Side-chain swaps in an antibody against a pentatricopeptide repeat protein

An arginine sits at the end of a target helix, just past two valines, offering an antibody a positive charge beside a hydrophobic patch. The target is the pentatricopeptide repeat-containing protein At5g15300-like from Petrosaviidae, possibly just one domain of it.

Target sequence: MIRKSRRKREHAEIWPWCRSLRALRQIHGLMVVRGFLSDPSTLRELIFCSAISIPFAMPYALQLFDQIPHPDLFIWNTVIRGAAHTATPLDAVSLFSRMELSGARPNKLTFPFLLRACTKLSSPFLGSQFHSKILKLG

Starting antibody Fv: VH: QVQLQESGPGLVAPSQSLSITCTVSGFLRIYSNVNWVRQPPGKGLEWLGMIIVLEFGDYNSALKSRLSISKDNSKSQVFLKMNSLHTDDTARYYCARVVNSKTRYWGQGTTLTVSS VL: DIVLTQSPASLSASVGETVTITCRASGNIRKYLAWYQQKQGKSPQLLVYYASKLADGVPSRFSGSGSGTQYSLKINSLQPEDFGSYYCQHFYSLPSTFGGGTKLEIK

Computed backbone of the complex, before any changes:
Amino acid sequence: MIRKSRRKREHAEIWPWCRSLRALRQIHGLMVVRGFLSDPSTLRELIFCSAISIPFAMPYALQLFDQIPHPDLFIWNTVIRGAAHTATPLDAVSLFSRMELSGARPNKLTFPFLLRACTKLSSPFLGSQFHSKILKLG
Amino acid sequence: QVQLQESGPGLVAPSQSLSITCTVSGFLRIYSNVNWVRQPPGKGLEWLGMIIVLEFGDYNSALKSRLSISKDNSKSQVFLKMNSLHTDDTARYYCARVVNSKTRYWGQGTTLTVSS
Amino acid sequence: DIVLTQSPASLSASVGETVTITCRASGNIRKYLAWYQQKQGKSPQLLVYYASKLADGVPSRFSGSGSGTQYSLKINSLQPEDFGSYYCQHFYSLPSTFGGGTKLEIK
């Protein structure tokens, strides 16, 4: 219906404004009170803003992520990517272990940032383990 | 079916502190964020605040120096804490949850009386 | 903070009449406004969201309208079960705030 396009356009237009932790907190609170967290795309946007777009907001991303009962593959890959770019890239490896224990299946997009994390950790052993998992994906 | 149940002390003396618990059942995962609202006897509704993530919430501007909201995700509980109670804090206290734009749940509320 | 001013504060009407309750915002809230009905001793119930959309199960005699700073709730053909208090609430910015309420009584 034509009416839905205006509301969706306003929803979509808010995310470019999500450029600071202050803005993220305000946008997140508005998504809660307006009831938009029931939309999976809202969760993806909040995770992307906090894990990727905003410097030093990875702790916020992890708090949100820990409250998502069934994260989709985009969300898993996004938090792994974000963790790999922090000062503690071992967190990306830990998140991957949680992904596997949860029963979520990694894809080809999961591993490039894990390999980058292994390089930062100077761990050729972990790197070879992830290379082997990539080959098994075929 | 989502249910919200408020529980609190019922009667508290002035200058004391309040803790009211909202227990959320049904869909217990993400979106257990609740809003707190109160209503003094014979008066209107007043929004008190909510917690968004463990380290960040938003509060009623006039009350925020006395309010804190916290949650325990493992027990699906949200806590409203208020310090330095006045008799004006006598009210029915509700927790309410916004599931989506058209679906909002309210607890039955719990009455707090602040009296000596 | 956005202040919502409801009018009238109280209203008496007969069954079958049409009534209108208004809610004025101190700034543009872009239709992020809900209406609630609260019966004596009960929790509030959502009637209208996004200024004009009816919540599930709400009779079609209720309608909401408005934009910008001016919003209205209209009840056509007032029924005995419509007595109670009515509140508007905005979701445009934080903190969210309620209007002062409108008490609807039967003549």

Nothing was measured in a lab: every structure and outcome here was computed. Numbering runs sequentially along each chain, without an antibody scheme. Antibody residues are marked heavy-chain or light-chain, and all others, including that arginine, R34, are the target's. The starting design was the first lead.

Trial 1 combined heavy-chain I52->T and F56->L with light-chain Y49->T. The isoleucine had rested against H28 and G29 and the phenylalanine against R25, while the framework tyrosine had no lasting contact. The swaps were predicted to make the antibody bind worse. Threonine kept H28 but lost G29, and leucine still met R25. Smaller side chains may have covered the helix less well.

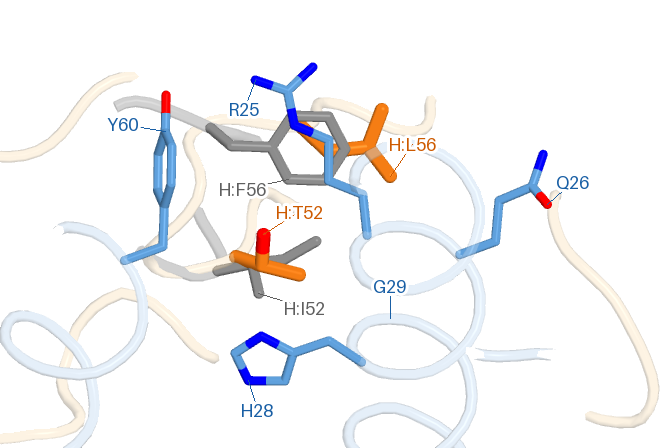
Heavy-chain I52->T and F56->L near R25, H28 and G29, with old side chains gray, new ones orange and target residues blue. In every panel, a dashed line is a polar contact in that particular model; the text counts only contacts that most of the models share.

Trial 2 made heavy-chain L28->S and light-chain Y32->L and F91->I. The leucine had no steady partner, the tyrosine hydrogen-bonded to E10 and lay against R34, and the phenylalanine touched V33 and bound R34 through its backbone. The set was predicted to be detrimental to binding. Isoleucine preserved the phenylalanine's contacts, but the new leucine, lacking a hydroxyl, lost the E10 bond, a plausible cost.

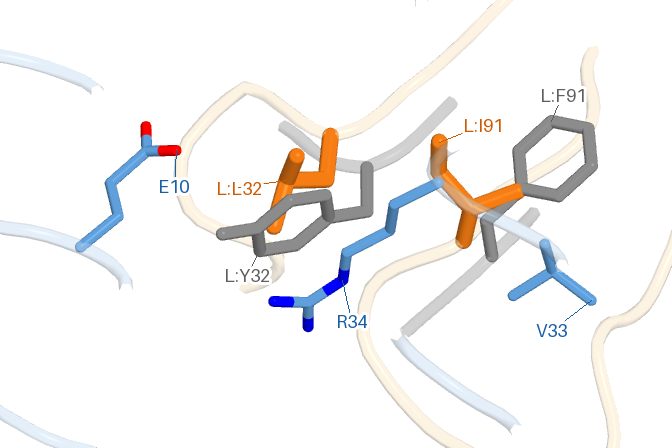
Light-chain F91->I and Y32->L beside E10, V33 and R34.

Trial 3 brought heavy-chain N35->S and light-chain Y49->W and S93->K. The asparagine had grazed V33 and the serine L30, while the tyrosine stood clear. Predicted affinity trailed the current lead's by a wide margin. No reliable placement on the target emerged, and such faint original contacts do not explain why.

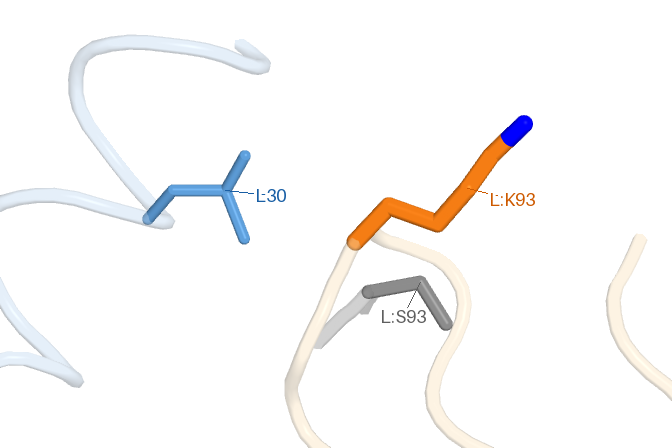
Light-chain S93->K near L30.

Trial 4 tried heavy-chain S101->A with light-chain Y32->P and Y50->V. The serine had hydrogen-bonded to the R34 backbone, light-chain Y32 had held E10 and R34, and light-chain Y50 had brushed E10. The predicted advantage went heavily to the current lead. The variant could not be positioned with confidence, perhaps because several polar groups around E10 and R34 vanished together.

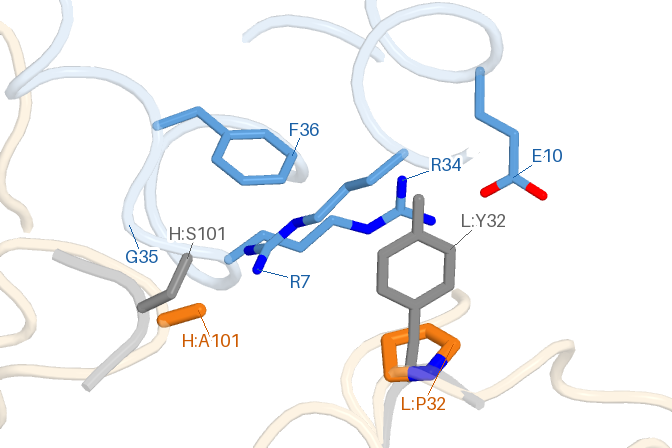
Heavy-chain S101->A and light-chain Y32->P near E10 and R34, with the variant laid onto the earlier pose.

Trial 5 joined heavy-chain L54->F to light-chain Y32->L and S93->F. The leucine's backbone had bonded to Q63, the tyrosine had bridged E10 and R34, and the serine had skimmed L30. The model said the interface weakened greatly, and it gave no trustworthy arrangement. Light-chain Y32->L had been less damaging in trial 2, so one or both bulky phenylalanines may have added to the cost.

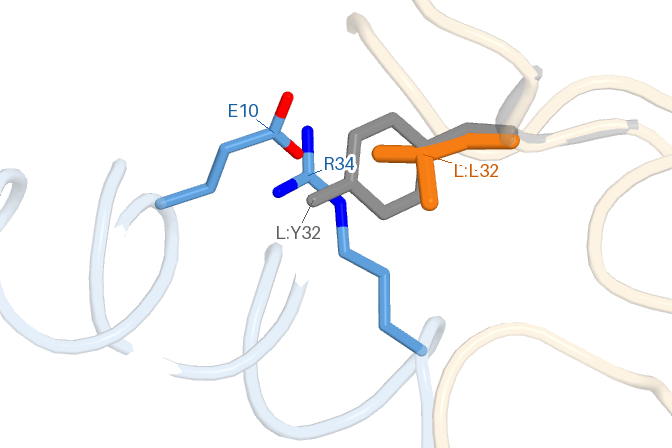
Light-chain Y32->L near E10 and R34, with the variant laid onto the earlier pose.

Trial 6 made heavy-chain Y31->R and N33->Y and light-chain Y50->R. The heavy-chain tyrosine had touched L37 and L43 and bonded to the L37 backbone, the asparagine had grazed V32, and the light-chain tyrosine had grazed E10. The antibody was predicted to bind better, and this variant became the current lead. It shifted on the target, with heavy-chain R31 against S38 and heavy-chain Y33 against V32. That ring's hydrophobic cover may have outweighed placing light-chain R50 near the like charges of R3 and R7.

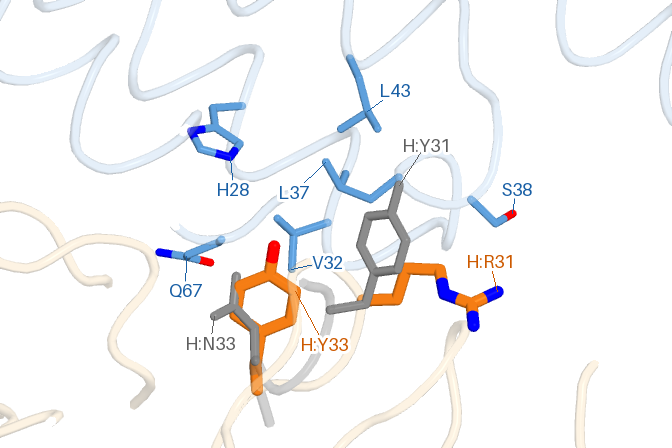
Heavy-chain Y31->R and N33->Y near V32, L37 and S38.

Trial 7 paired heavy-chain S101->P with light-chain F91->L. The serine had by now bonded to the backbone of V33, R34 and G35, and the phenylalanine touched V33. The pair was predicted to be beneficial and was carried forward. The antibody moved again: proline settled against G35 and F36, leucine kept V33 and made a backbone bond to R34, and heavy-chain Y33 gained a hydrogen bond to H28. A rigid, nonpolar ring may suit this target loop, though neither swap was tested alone.

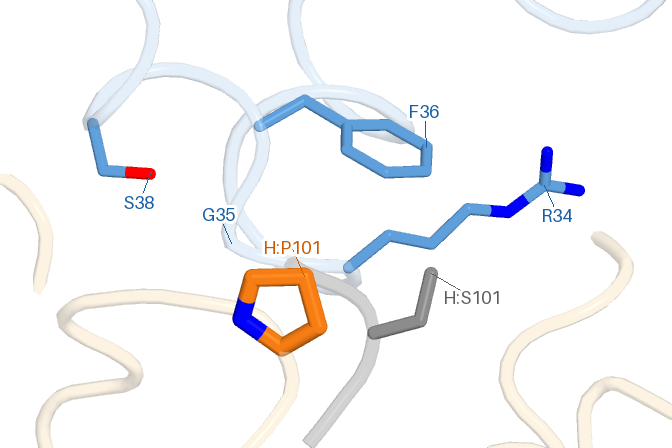
Heavy-chain S101->P near G35 and F36, with the old binder laid onto the new pose.

Trial 8 introduced heavy-chain N100->L and light-chain Y32->H and L91->T. The asparagine had lightly met R34, G35 and S38, the tyrosine had engaged E10 and R34, and the leucine V33 and R34. Computed affinity fell far short of the current lead's. Histidine kept R34 but lost E10, probably being too short. Threonine bonded to the V33 backbone, but its own backbone bond to R34 was gone.

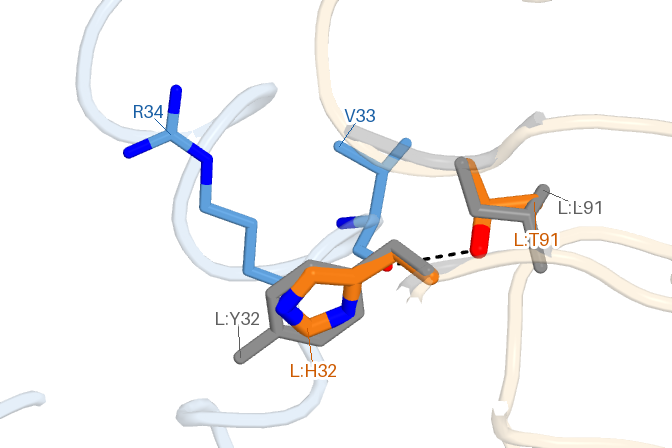
Light-chain Y32->H and L91->T beside V33 and R34, with the old binder laid onto the new pose.

Trial 9 made heavy-chain Y33->R and N35->T. The tyrosine had bonded to H28 and nestled among H28, V32 and L37, while the asparagine brushed V33. In predicted binding, the current lead had the advantage. Arginine hydrogen-bonded to H28 and Q67 but gave up the ring's packing, and threonine found no steady partner. Polar bonds apparently could not replace hydrophobic cover here.

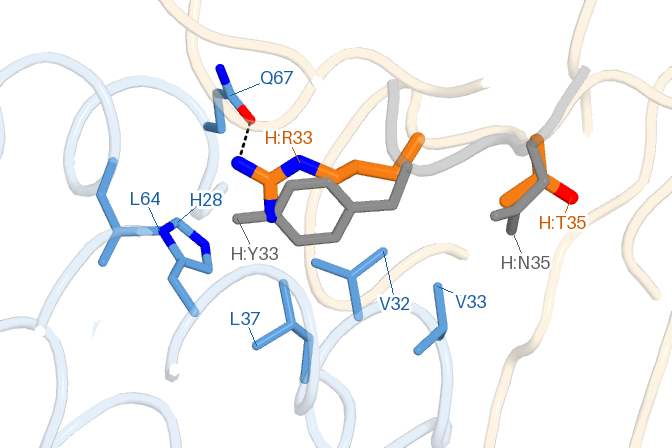
Heavy-chain Y33->R and N35->T near H28, V32, V33 and Q67.

Trial 10 combined heavy-chain F56->L and V98->Y with light-chain R50->Y. The phenylalanine had touched R25 and Y60, the valine V33 and G35, and the arginine now formed a salt bridge with E10. The model indicated a weaker interface. Leucine lost Y60, the heavy-chain tyrosine lost G35, and the light-chain tyrosine made no lasting contact. The broken salt bridge and a poorer fit over the glycine were both plausible causes.

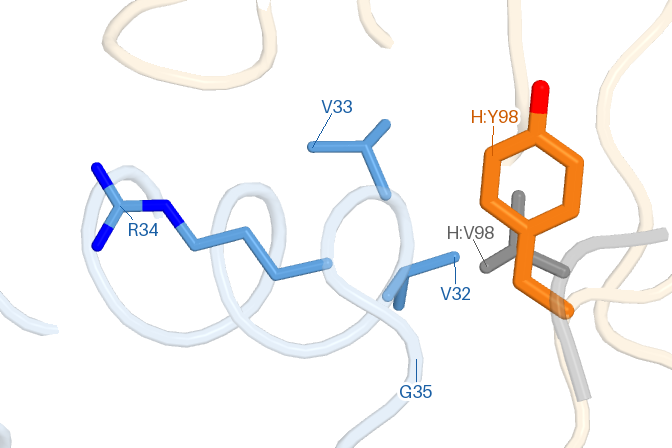
Heavy-chain V98->Y beside V33 and G35.

Trial 11 tried heavy-chain I52->D with light-chain Y92->F and S93->T. The isoleucine had met R25 and H28, with a backbone bond to Q67, the tyrosine's backbone had bound R34, and the serine had skimmed L30. The antibody was predicted to bind about the same, so the lead stood. In a shifted pose, aspartate bonded to H28, phenylalanine lay against R34 and threonine against L30. These gains may have offset heavy-chain Y33 losing its hold on H28.

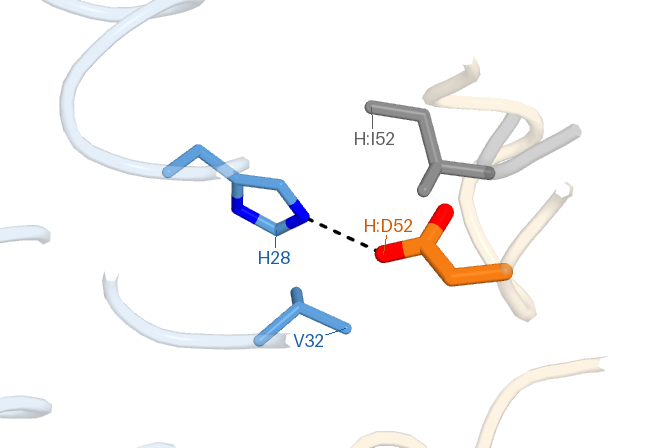
Heavy-chain I52->D near H28 and V32, with the old binder laid onto the new pose.

Trial 12 made heavy-chain I52->L and E55->N and light-chain Y92->E. The isoleucine had contacted R25, H28 and Q67, the glutamate had no steady partner, and the tyrosine's backbone had bound R34. The set was predicted to benefit binding and became the current lead. Leucine lay across R25, H28 and G29, while asparagine stayed clear. The new glutamate kept the backbone bond and added a salt bridge to R34. Charge pairing and fuller helix coverage may both have helped.

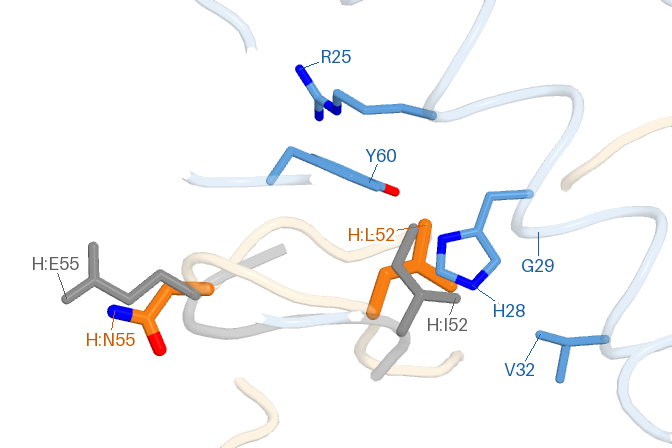
Heavy-chain I52->L and E55->N near R25, H28 and G29.

Trial 13 brought heavy-chain L52->F, V98->T and V99->Q. The leucine had covered R25, H28 and G29, the first valine V33 and G35, and the second had a backbone bond to S38. Expected affinity lagged far behind the current lead's. The antibody shifted, phenylalanine met H28 and V32, and both polar replacements lost steady contact. The ring may have been too bulky, and threonine too polar for the V33 patch.

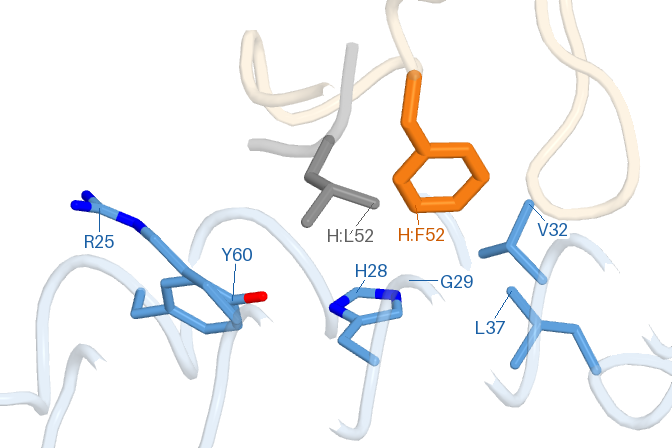
Heavy-chain L52->F near R25, H28, G29 and V32.

Trial 14 made light-chain Y32->K, S93->P and L94->I. The tyrosine had bonded to E10 and H11 and flanked R34, the serine had grazed L30 and R34, and the leucine had covered G29, L30 and V33. The prediction strongly favored the current lead. No dependable complex emerged. Lysine may have been repelled by R34, or proline may have distorted its loop.

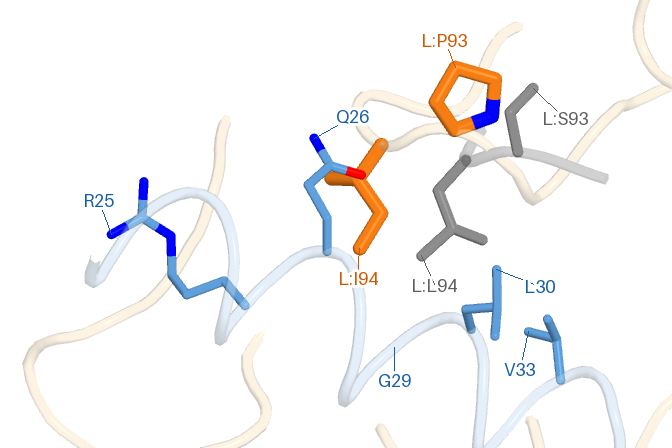
Light-chain L94->I and S93->P near G29, L30 and V33.

Trial 15 paired heavy-chain N35->D and F56->Y. The asparagine had brushed V33, and the phenylalanine had rested against L21, R25 and Y60. The model left the interface about as strong as before, and the lead stood. Both replacements kept the same contacts, probably because they closely matched the old shapes.

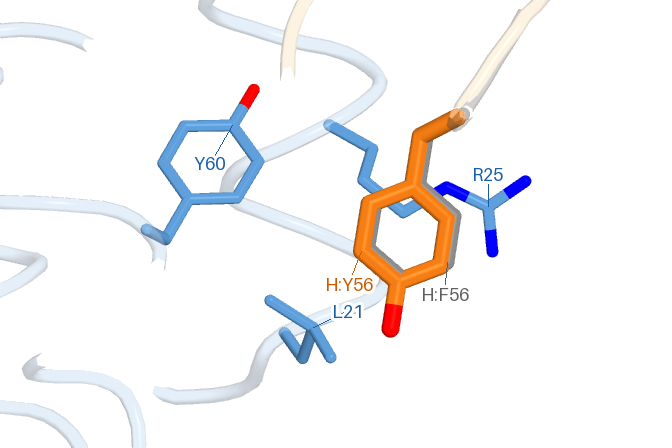
Heavy-chain F56->Y beside L21, R25 and Y60.

Trial 16 made heavy-chain Y33->V and F56->Q. The tyrosine had spanned H28, V32, L37 and Q67, now hydrogen-bonding to Q67, and the phenylalanine had spanned L21, R25 and Y60. The antibody was predicted to bind far worse. It shifted, leaving valine with only V32 and glutamine with only R25. Valine was probably too small to fill the tyrosine's place.

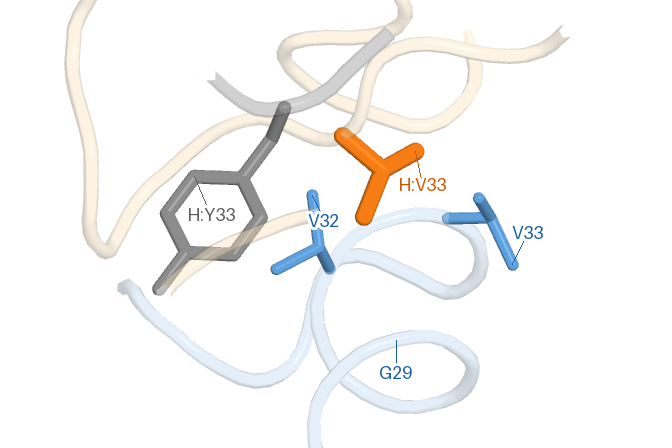
Heavy-chain Y33->V near V32, with the old binder laid onto the new pose.

Trial 17 combined heavy-chain R29->L, I30->S and F56->V. The arginine had touched P69, the isoleucine Q67, and the phenylalanine L21, R25 and Y60. The set was predicted to be roughly neutral, and the lead stood. Leucine lost contact, serine only grazed Q67, and valine kept just R25. Heavy-chain R31 took up Q67 and P69, and light-chain R30 paired with E13, perhaps compensating. The ring at heavy-chain 56 thus seemed dispensable in this setting.

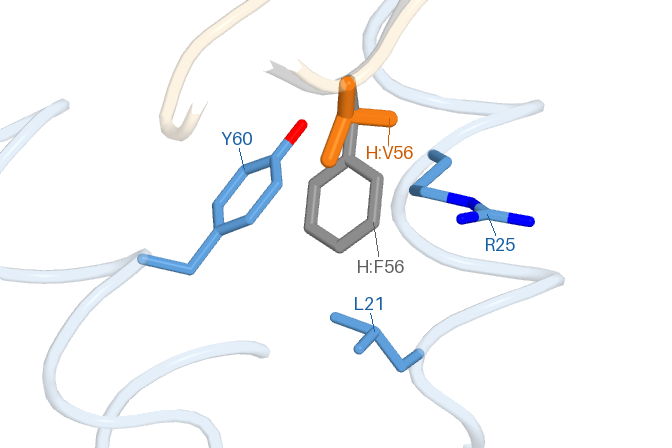
Heavy-chain F56->V near L21, R25 and Y60.

The best design came from trial 12 and was predicted to bind far better than the start, with a confidently modelled interface. It carried heavy-chain Y31->R, N33->Y, I52->L, E55->N and S101->P, and light-chain Y50->R, F91->L and Y92->E.

Final antibody Fv: VH: QVQLQESGPGLVAPSQSLSITCTVSGFLRIRSYVNWVRQPPGKGLEWLGMILVLNFGDYNSALKSRLSISKDNSKSQVFLKMNSLHTDDTARYYCARVVNPKTRYWGQGTTLTVSS VL: DIVLTQSPASLSASVGETVTITCRASGNIRKYLAWYQQKQGKSPQLLVYRASKLADGVPSRFSGSGSGTQYSLKINSLQPEDFGSYYCQHLESLPSTFGGGTKLEIK

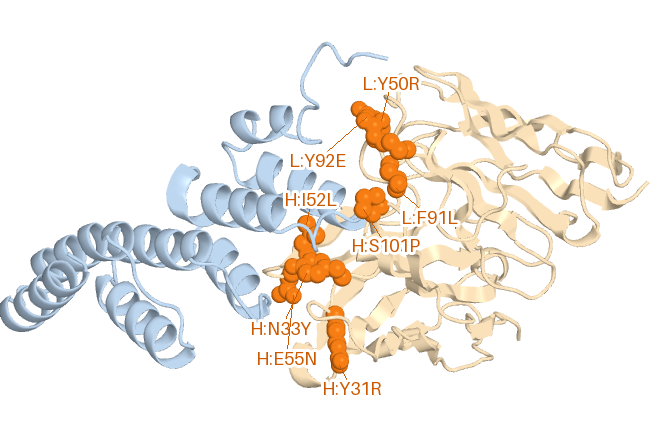
The final complex, with the target pale blue, the binder pale orange and side chains that differ from the start as orange spheres.

Because swaps always came in groups, each position's preference is an inference. The predictions favored hydrophobic cover from H28 to L37: tyrosine at heavy-chain 33 across H28, V32, L37 and Q67, leucine at heavy-chain 52 over G29, valine at heavy-chain 98 and leucines at light-chain 91 and 94 around V33, and proline at heavy-chain 101 against G35 and F36. Beside that patch, they favored matched polar partners: glutamate at light-chain 92 for R34, arginine at light-chain 50 for E10, and tyrosine at light-chain 32 linking the two.

The predictions argued against replacing light-chain Y32, since every variant that did so fared worse, and against giving up heavy-chain Y33 or V98 or putting a bulky ring at heavy-chain 52. They left more freedom at heavy-chain 29, 30 and 56, on the rim of the site.